# Design review: an antibody Fv against TraB

The starting design was an antibody Fv set against a largely helical surface of the conjugal transfer protein TraB from Thermodesulfobacteriota. All structures and binding effects here were computed, and none was measured.

Target (possibly one domain of the protein): MHAGSSDSAGQAAAPGKGEVVGRPVSDETVLKVAKEIVVKFIEVGRLSPVNFSETFREIHGTVRDTVRS

Starting design: VH: QVQLPESGPRLVKPSETLSLTCSVSGESVSSFFDEWTWIRQHPGKGLEWIGNIYNRRKINYSPSLKTRLTISIDTSKNQFYLRLNSATAADTAVYYCARRSFNVLGILGGDAFTIVWGQGTTVTVSS VL: DIVMTQSPLSLPVTPGEPASISCRSSQSLQTSNGPILLDWYLQKPGQSPQLLIYLASKRDSGVPDRFSGSGSGTYFTLKISRVEAEDVGVYYCMQDLNFRWTFGQGTKVEIK

A model of the two together, with the target as the first chain:
Amino acid sequence: MHAGSSDSAGQAAAPGKGEVVGRPVSDETVLKVAKEIVVKFIEVGRLSPVNFSETFREIHGTVRDTVRS
Amino acid sequence: QVQLPESGPRLVKPSETLSLTCSVSGESVSSFFDEWTWIRQHPGKGLEWIGNIYNRRKINYSPSLKTRLTISIDTSKNQFYLRLNSATAADTAVYYCARRSFNVLGILGGDAFTIVWGQGTTVTVSS
Amino acid sequence: DIVMTQSPLSLPVTPGEPASISCRSSQSLQTSNGPILLDWYLQKPGQSPQLLIYLASKRDSGVPDRFSGSGSGTYFTLKISRVEAEDVGVYYCMQDLNFRWTFGQGTKVEIK
Repeated sequence: MHAGSSDSAGQAAAPGKGEVVGRPVSDETVLKVAKEIVVKFIEVGRLSPVNFSETFREIHGTVRDTVRS
Repeated sequence: QVQLPESGPRLVKPSETLSLTCSVSGESVSSFFDEWTWIRQHPGKGLEWIGNIYNRRKINYSPSLKTRLTISIDTSKNQFYLRLNSATAADTAVYYCARRSFNVLGILGGDAFTIVWGQGTTVTVSS
Repeated sequence: DIVMTQSPLSLPVTPGEPASISCRSSQSLQTSNGPILLDWYLQKPGQSPQLLIYLASKRDSGVPDRFSGSGSGTYFTLKISRVEAEDVGVYYCMQDLNFRWTFGQGTKVEIK
């Protein structure tokens, strides 16, 4: 009786330190790296309010494409 | 290594159009982060900036040449062009192209950009 | 446009001695966030210009440490601590605020 144990069978054990293999880099991490690169472009004088959005999109796309390739 | 040979007619008659092509040879990265620039040097004189293209399609021209000057790029061919209408003897010079490539990932490690100059081509405007 | 003025225009040197070239700009080359958009180029005889210094003081890759740049605002200096024979040529300061370049007149360095 009680296949109901399948609801609790099992592997409800704490996930603990299960190995995470091959996980893609998060969108948040991509944005953090892009932000650091943006700071460096400001430091070499290559960002201004006029071109900020366009330049940021290009930087973000480069980081994203590199880590997901 | 990246090379930027300039090519085009070496002799141009007055009133005709001076046309040059700068080609990228070897491995290169063409992107939003490239600045393509024309510079010239009259005999025995200093360097004179002519104009550039940056951020894919933004263009600046030297004020003294602006009314005669067209600069363009074909990124699919990796070619950068100069056209200077109504040439005169005062346009006789060595013409250089240069490409400054900002390294998006390498900038984190201090490698902000590379700049490469072409070898230069002499254009003579005479009858 | 921003005018760049170099001094001296001609600089005869003896190998092993120091050399100094100055460059003044008609406007400050400091960006609002701090970077100073001033470069130094060397054009050796018969060659294309080569970058020596960018952001006023940073040496380009492969440039010997006898070359140094300094300055801020509108006044800049390139120094060669000990001139070598291979250092002959014409030195140019260059600004590129707003992606519009202006070169100084050049300083011809030659062995006397």

Residues are numbered sequentially along each chain, rather than by an antibody scheme.

Heavy-chain CDR-H3 lay across target I37, K40, F41 and V44, reaching T62 and T66. CDR-H1 phenylalanines covered the helix carrying target E54 and E58, with which basic CDR-H2 residues formed salt bridges. The light chain met target I42 through R46. Each variant was built on and compared with the best design so far, called the reference.

## 1. Light-chain P35→V

Light-chain P35, in CDR-L1, rested against target E43. With valine there, predicted binding was unchanged. Valine kept the contact, suggesting that another small nonpolar residue could do proline's job. The starting design remained the reference.

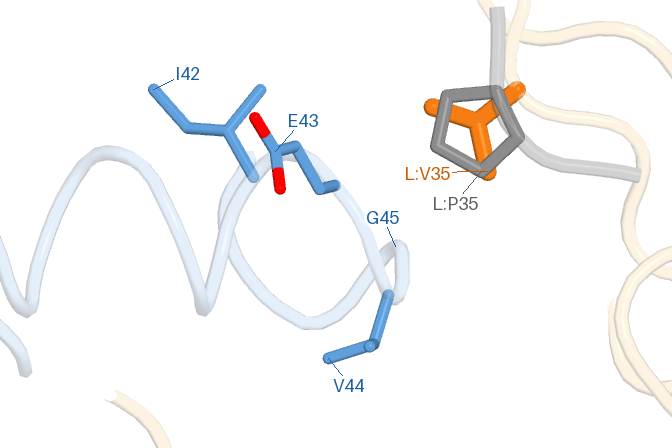
Light-chain P35→V near target E43 and V44, with the old side chain gray, the new one orange and target residues blue. Only one of the repeated predictions is pictured each time, with dashes for its possible hydrogen bonds; only those that persist from model to model count as bonds in the text.

## 2. Heavy-chain F32→M, light-chain F99→Y

Heavy-chain F32 (CDR-H1) lay on target E54, T55 and E58, and light-chain F99 (CDR-L3) on target R46. Predicted affinity decreased sharply, and no reliable binding pose emerged. Flexible methionine may have replaced the flat ring poorly, but the tyrosine's added hydroxyl could also have been responsible.

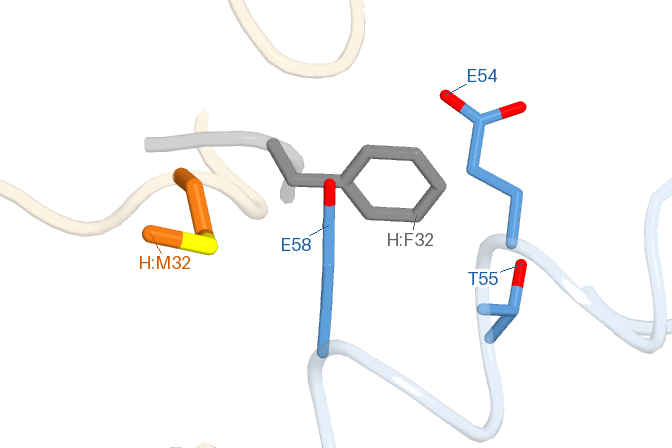
Heavy-chain F32→M beside target E54, T55 and E58.

## 3. Heavy-chain N55→L and L108→F, light-chain P35→Y

Heavy-chain N55 (CDR-H2) grazed target N51 and E54, heavy-chain L108 (CDR-H3) packed against target E36 and I37, and light-chain P35 met target E43. Computed binding went far down. The model could not place the variant with confidence, so crowding by the new rings is only one possible cause.

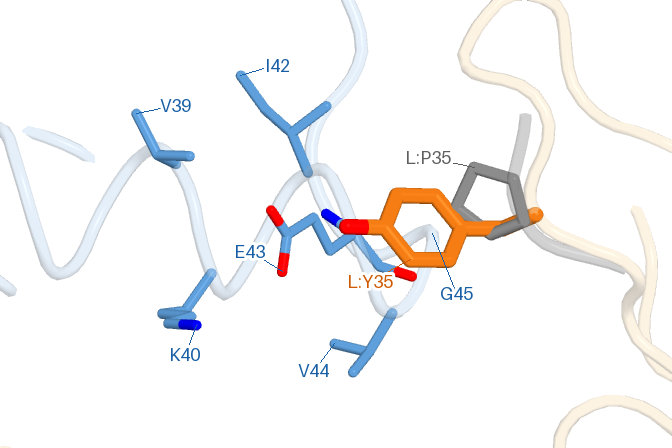
Light-chain P35→Y, laid onto the reference pose near target I42, E43 and V44.

## 4. Heavy-chain R57→L

Heavy-chain R57, in CDR-H2, formed a salt bridge with target E54. Predicted binding stayed about the same, and the arginine was kept. Leucine made no lasting target contact, so the bridge apparently contributed little, perhaps because heavy-chain K58 also paired with that glutamate.

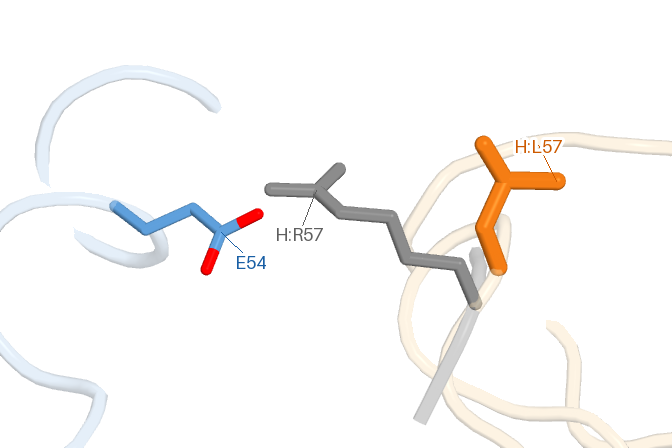
Heavy-chain R57→L beside target E54.

## 5. Heavy-chain F33→L, light-chain F99→P

Heavy-chain F33 (CDR-H1) sat against target F41, E58 and I59, while light-chain F99 covered target R46. Predicted binding was much weaker, with no dependable pose. Leucine may have underfilled the space by target F41, or proline may have distorted CDR-L3.

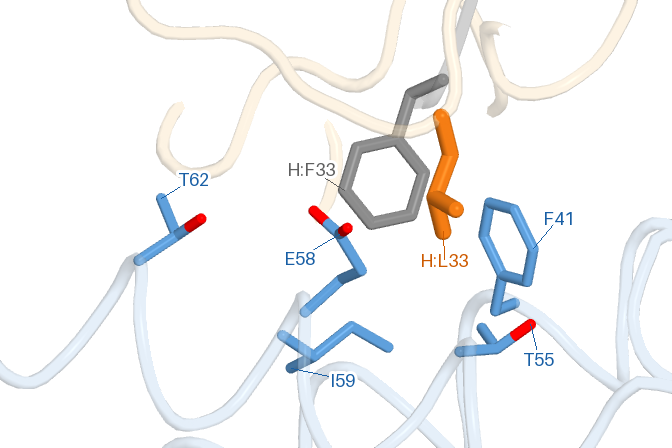
Heavy-chain F33→L among target F41, E58 and I59.

## 6. Heavy-chain F32→T, N55→T and R57→Y

In the heavy chain, F32 covered target E54, T55 and E58, N55 brushed target N51 and E54, and R57 paired with target E54. Predicted binding was greatly reduced, and the pose was uncertain. Since the R57 bridge had been dispensable, suspicion fell partly on losing the F32 ring, though this variant did not isolate it.

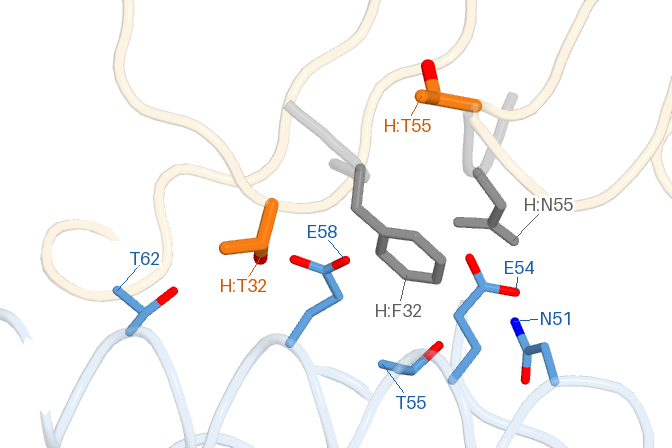
Heavy-chain F32→T and N55→T near target N51, E54, T55 and E58.

## 7. Heavy-chain I107→M, light-chain T31→R

Heavy-chain I107 (CDR-H3) packed against target K40 and F41, and light-chain T31 (CDR-L1) had no stable contact. Predicted affinity increased, making this variant the reference.

Methionine kept the isoleucine's contacts and also reached target V44. Arginine lay on target G45 and hydrogen-bonded to the backbone of target G45 and L47. Both longer side chains plausibly helped by reaching new surface, but their shares could not be separated.

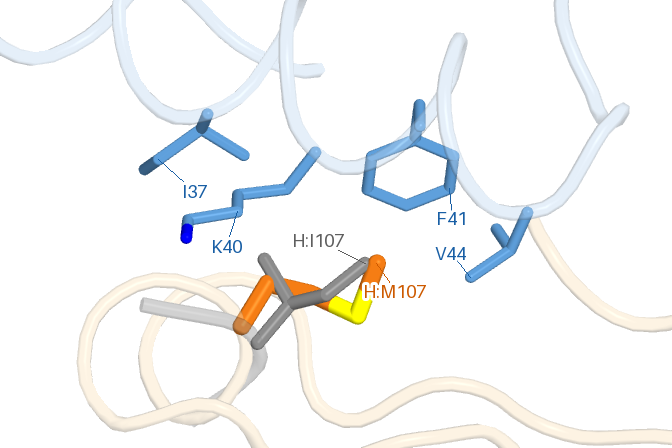
Heavy-chain I107→M among target I37, K40, F41 and V44.

## 8. Heavy-chain F32→G, light-chain D96→E

Heavy-chain F32 lay along target E54, T55 and E58, and light-chain D96 (CDR-L3) formed a salt bridge with target R46. Computed binding fell steeply.

Glutamate preserved the bridge, but glycine only skimmed target E58. Heavy-chain N55 and K58 also lost contacts with target N51, and K58 its bridge to target E54. Removing the ring probably loosened this side of the interface, although the longer acid may have contributed.

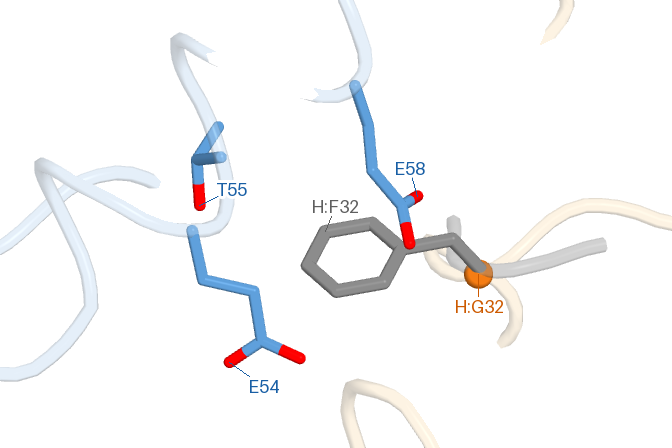
Heavy-chain F32→G beside target E54, T55 and E58.

## 9. Heavy-chain Y54→N, light-chain L37→R

Heavy-chain Y54 (CDR-H2) lightly touched target N51, and light-chain L37 (CDR-L1) rested on target G45. Predicted binding was far weaker. No trustworthy pose resulted, leaving it unclear whether the lost aromatic ring or the bulky arginine mattered more.

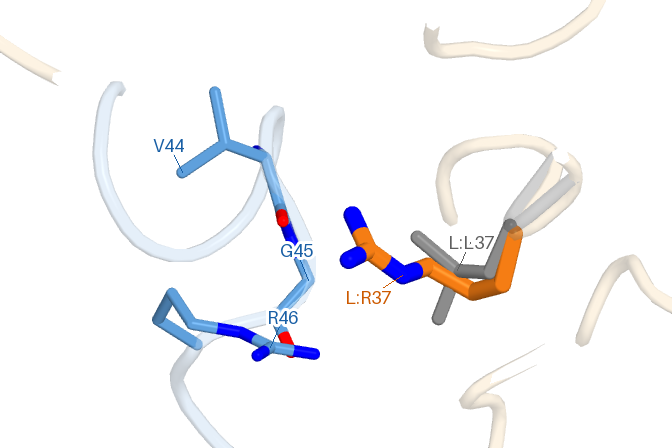
Light-chain L37→R, laid onto the reference pose near target V44, G45 and R46.

## 10. Light-chain L37→F

Light-chain L37, on target G45, was now replaced alone. Predicted affinity decreased greatly. Phenylalanine still touched G45, but light-chain R31 lost its hydrogen bonds to the target backbone. Those changes hardly explain so large a drop, though a rigid ring may have fitted poorly against the loop.

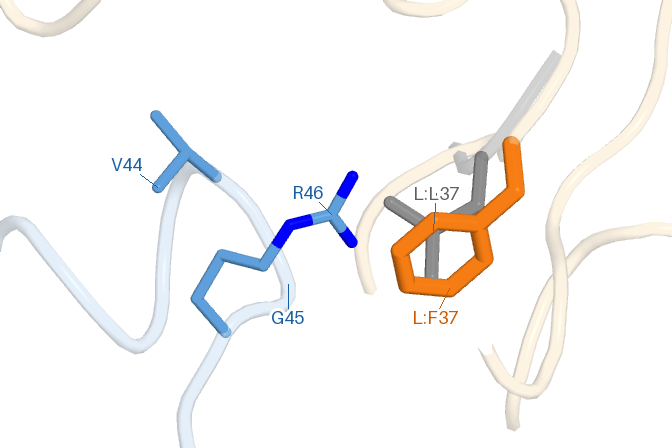
Light-chain L37→F beside target V44, G45 and R46.

## 11. Heavy-chain V104→W

Heavy-chain V104, in CDR-H3, packed against target I37 and T62. With tryptophan, computed binding went down. The ring touched the same residues, while heavy-chain F102 lost target V44 and R46. The extra bulk probably displaced part of CDR-H3, outweighing contacts gained elsewhere.

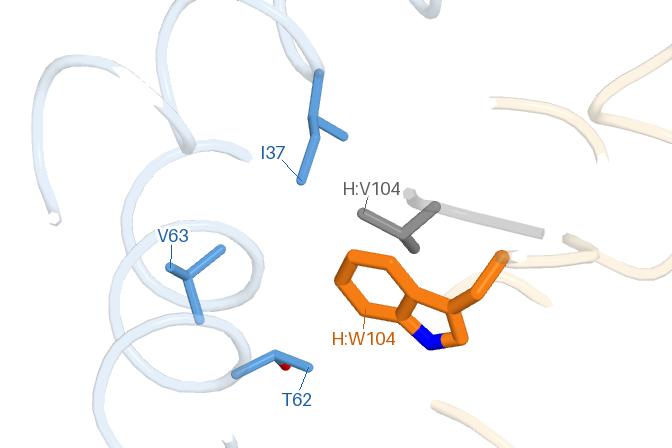
Heavy-chain V104→W near target I37, T62 and V63, with the reference laid onto the variant's pose.

## 12. Heavy-chain R100→W and M107→V, light-chain R31→V

Heavy-chain R100 (CDR-H3) sat near the like-charged target R46, and heavy-chain M107 touched target K40, F41 and V44. Light-chain R31 bonded to the backbone of target G45 and L47. Predicted binding was essentially unchanged, and the reference stood.

Tryptophan packed against target V44 and R46, heavy-chain V107 met target I37 and K40, and light-chain V31 had no lasting contact. New packing and relief of repulsion may have offset the losses.

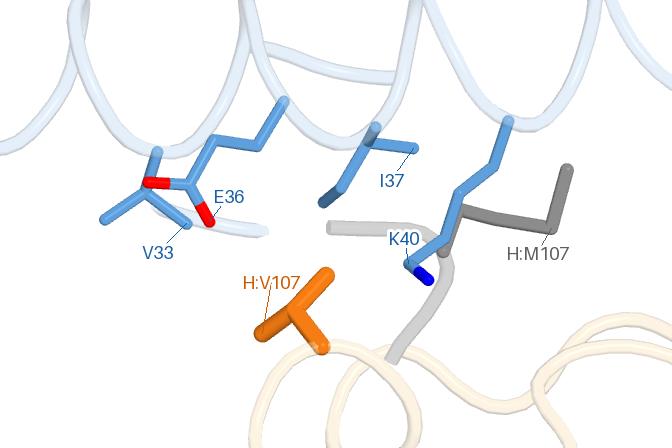
Heavy-chain M107→V near target I37 and K40, with the reference laid onto the variant's pose.

## 13. Heavy-chain Y54→R, R56→V and V104→T

In the heavy chain, Y54 grazed target N51, R56 (CDR-H2) formed a salt bridge with target E58, and V104 touched target I37 and T62. Predicted binding was reduced.

Neither new CDR-H2 residue held a target contact, and threonine met target I37 and F41. The lost bridge and a hydroxyl on a hydrophobic patch were both plausible costs.

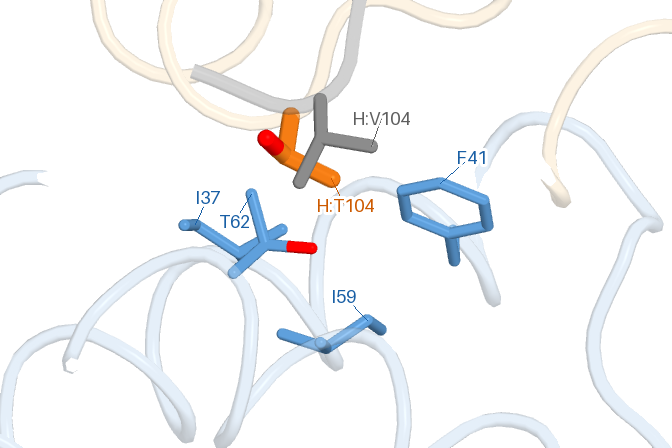
Heavy-chain V104→T among target I37, F41, I59 and T62.

## 14. Heavy-chain Y54→F and L108→I, light-chain L37→K

Heavy-chain Y54 brushed target N51, heavy-chain L108 lay on target E36 and I37, and light-chain L37 on target G45. Computed binding held level, so nothing was carried forward.

Phenylalanine skimmed target R46 and N51, isoleucine kept target I37, and lysine kept target G45. Target R46 lost a salt bridge with heavy-chain E35 but gained hydrogen bonds from heavy-chain F33's backbone and N55. Lysine's acceptance suggested that light-chain position 37 could take a positive charge on a slender side chain.

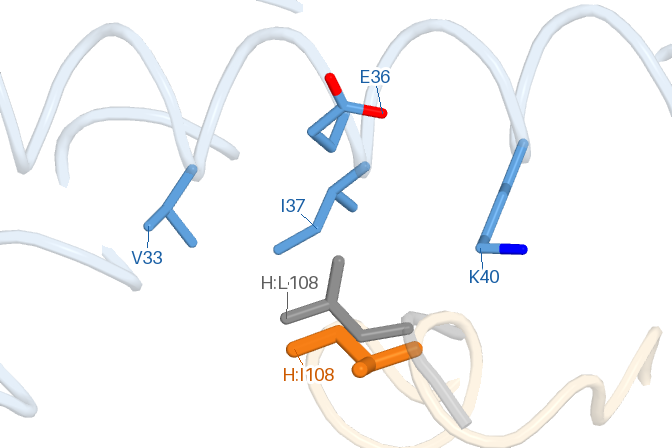
Heavy-chain L108→I beside target E36 and I37.

## 15. Heavy-chain E35→P, light-chain R31→I and F99→I

Heavy-chain E35 (CDR-H1) paired with target R46, light-chain R31 bonded to the backbone of target G45 and L47, and light-chain F99 covered target R46. Predicted affinity decreased drastically, and no credible pose was found. All three substitutions bore on one target loop, and proline may also have strained CDR-H1.

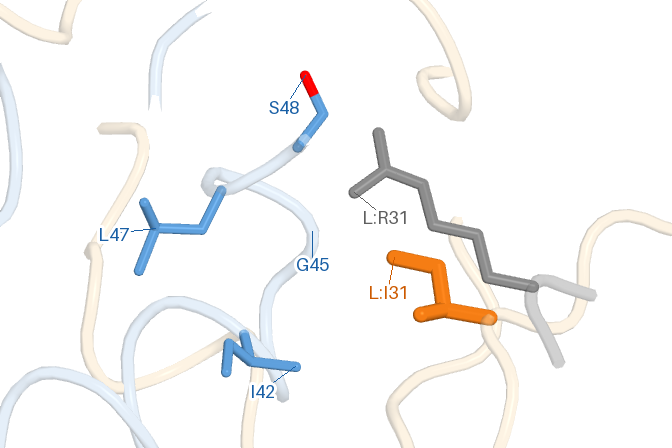
Light-chain R31→I, laid onto the reference pose near target G45 and L47.

## 16. Heavy-chain A112→Y

Heavy-chain A112, in CDR-H3, had no consistent target contact. Predicted binding improved, and this variant became the reference.

Tyrosine packed against target V44, probably filling space that alanine left empty, and heavy-chain M107 gained target I37. Light-chain R31 lost its hydrogen bonds to the target backbone, so these were evidently not essential.

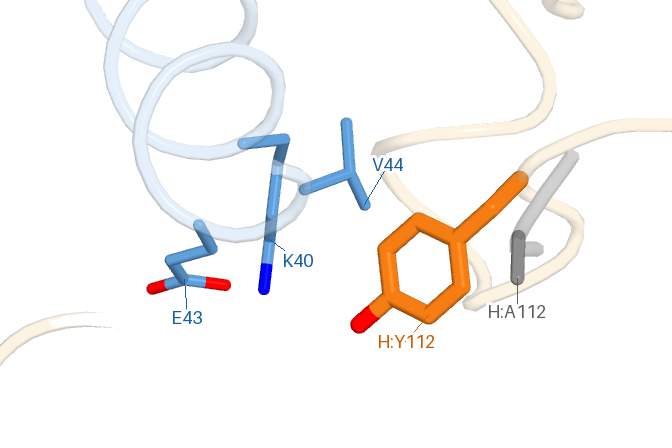
Heavy-chain A112→Y near target K40, E43 and V44.

## 17. Heavy-chain K58→N and R100→L, light-chain F99→G

Heavy-chain K58 (CDR-H2) formed a salt bridge with target E54, heavy-chain R100 lay near target R46, and light-chain F99 packed against that same arginine. Predicted binding was stronger, and all three substitutions entered the reference.

The new residues touched little: asparagine grazed target N51, leucine had no stable contact, and glycine skimmed target R46. However, light-chain D96 gained a backbone hydrogen bond to target R46, and light-chain R31 and L37 met target E43 and V44, respectively. Less positive charge and bulk around R46 may have let the light chain settle better, though no substitution was isolated.

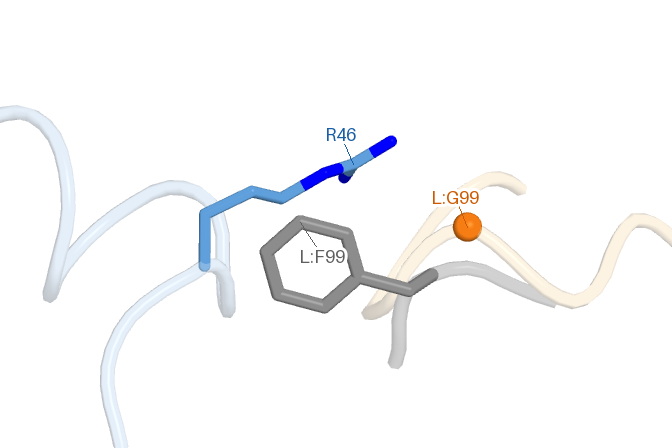
Light-chain F99→G beside target R46, with the earlier design laid onto the variant's pose.

## 18. Heavy-chain Y112→F, light-chain G99→F

Heavy-chain Y112 rested on target V44, and light-chain G99 scarcely touched target R46. Computed binding went down.

The pose shifted. Heavy-chain F112 met target K40, F41 and V44, and light-chain F99 covered target R46, but heavy-chain M107 lost target K40 and F41, and heavy-chain F102 lost target V44. Either the restored ring or the missing hydroxyl could have unsettled CDR-H3.

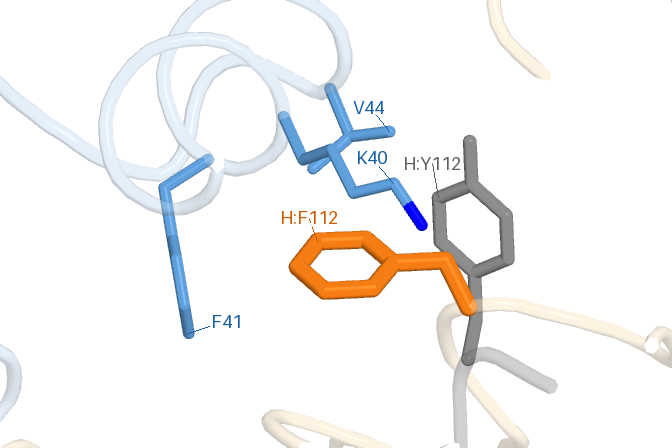
Heavy-chain Y112→F among target K40, F41 and V44.

## The resulting design

Variant 17 was the best overall, with a confidently modelled interface and much stronger predicted binding than the start. It carried heavy-chain K58→N, R100→L, I107→M and A112→Y, and light-chain T31→R and F99→G.

Final design: VH: QVQLPESGPRLVKPSETLSLTCSVSGESVSSFFDEWTWIRQHPGKGLEWIGNIYNRRNINYSPSLKTRLTISIDTSKNQFYLRLNSATAADTAVYYCARLSFNVLGMLGGDYFTIVWGQGTTVTVSS VL: DIVMTQSPLSLPVTPGEPASISCRSSQSLQRSNGPILLDWYLQKPGQSPQLLIYLASKRDSGVPDRFSGSGSGTYFTLKISRVEAEDVGVYYCMQDLNGRWTFGQGTKVEIK

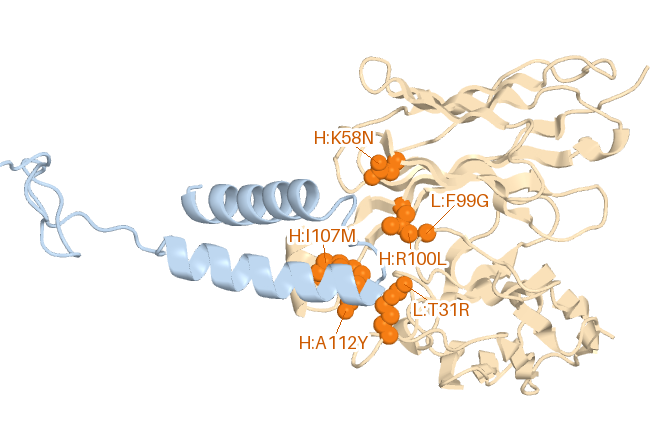
The final complex, with the target pale blue, the binder pale orange and side chains that differ from the start as orange spheres.

## What the target wants

The predictions favored hydrophobic coverage of target I37, F41, V44 and I59. Heavy-chain F33, F102, M107 and L108 supplied it, with compact valine at heavy-chain 104 and tyrosine at 112, the only substitution to improve predicted binding alone. They also favored keeping heavy-chain F32 over target E54, T55 and E58, although it was never replaced alone.

Around target R46, the favored arrangement kept acidic partners, heavy-chain E35 and light-chain D96, with neutral heavy-chain 100 and small light-chain 99. Light-chain R31 and L37 lay along the adjoining target E43, V44 and G45. Heavy-chain R56 paired with target E58, while either salt bridge to target E54 could be spared.

The clearest things to avoid, by these predictions, were phenylalanine at light-chain 37 and tryptophan at heavy-chain 104. Losing the CDR-H1 rings or adding prolines near target R46 also accompanied large drops in computed binding, but only alongside other substitutions.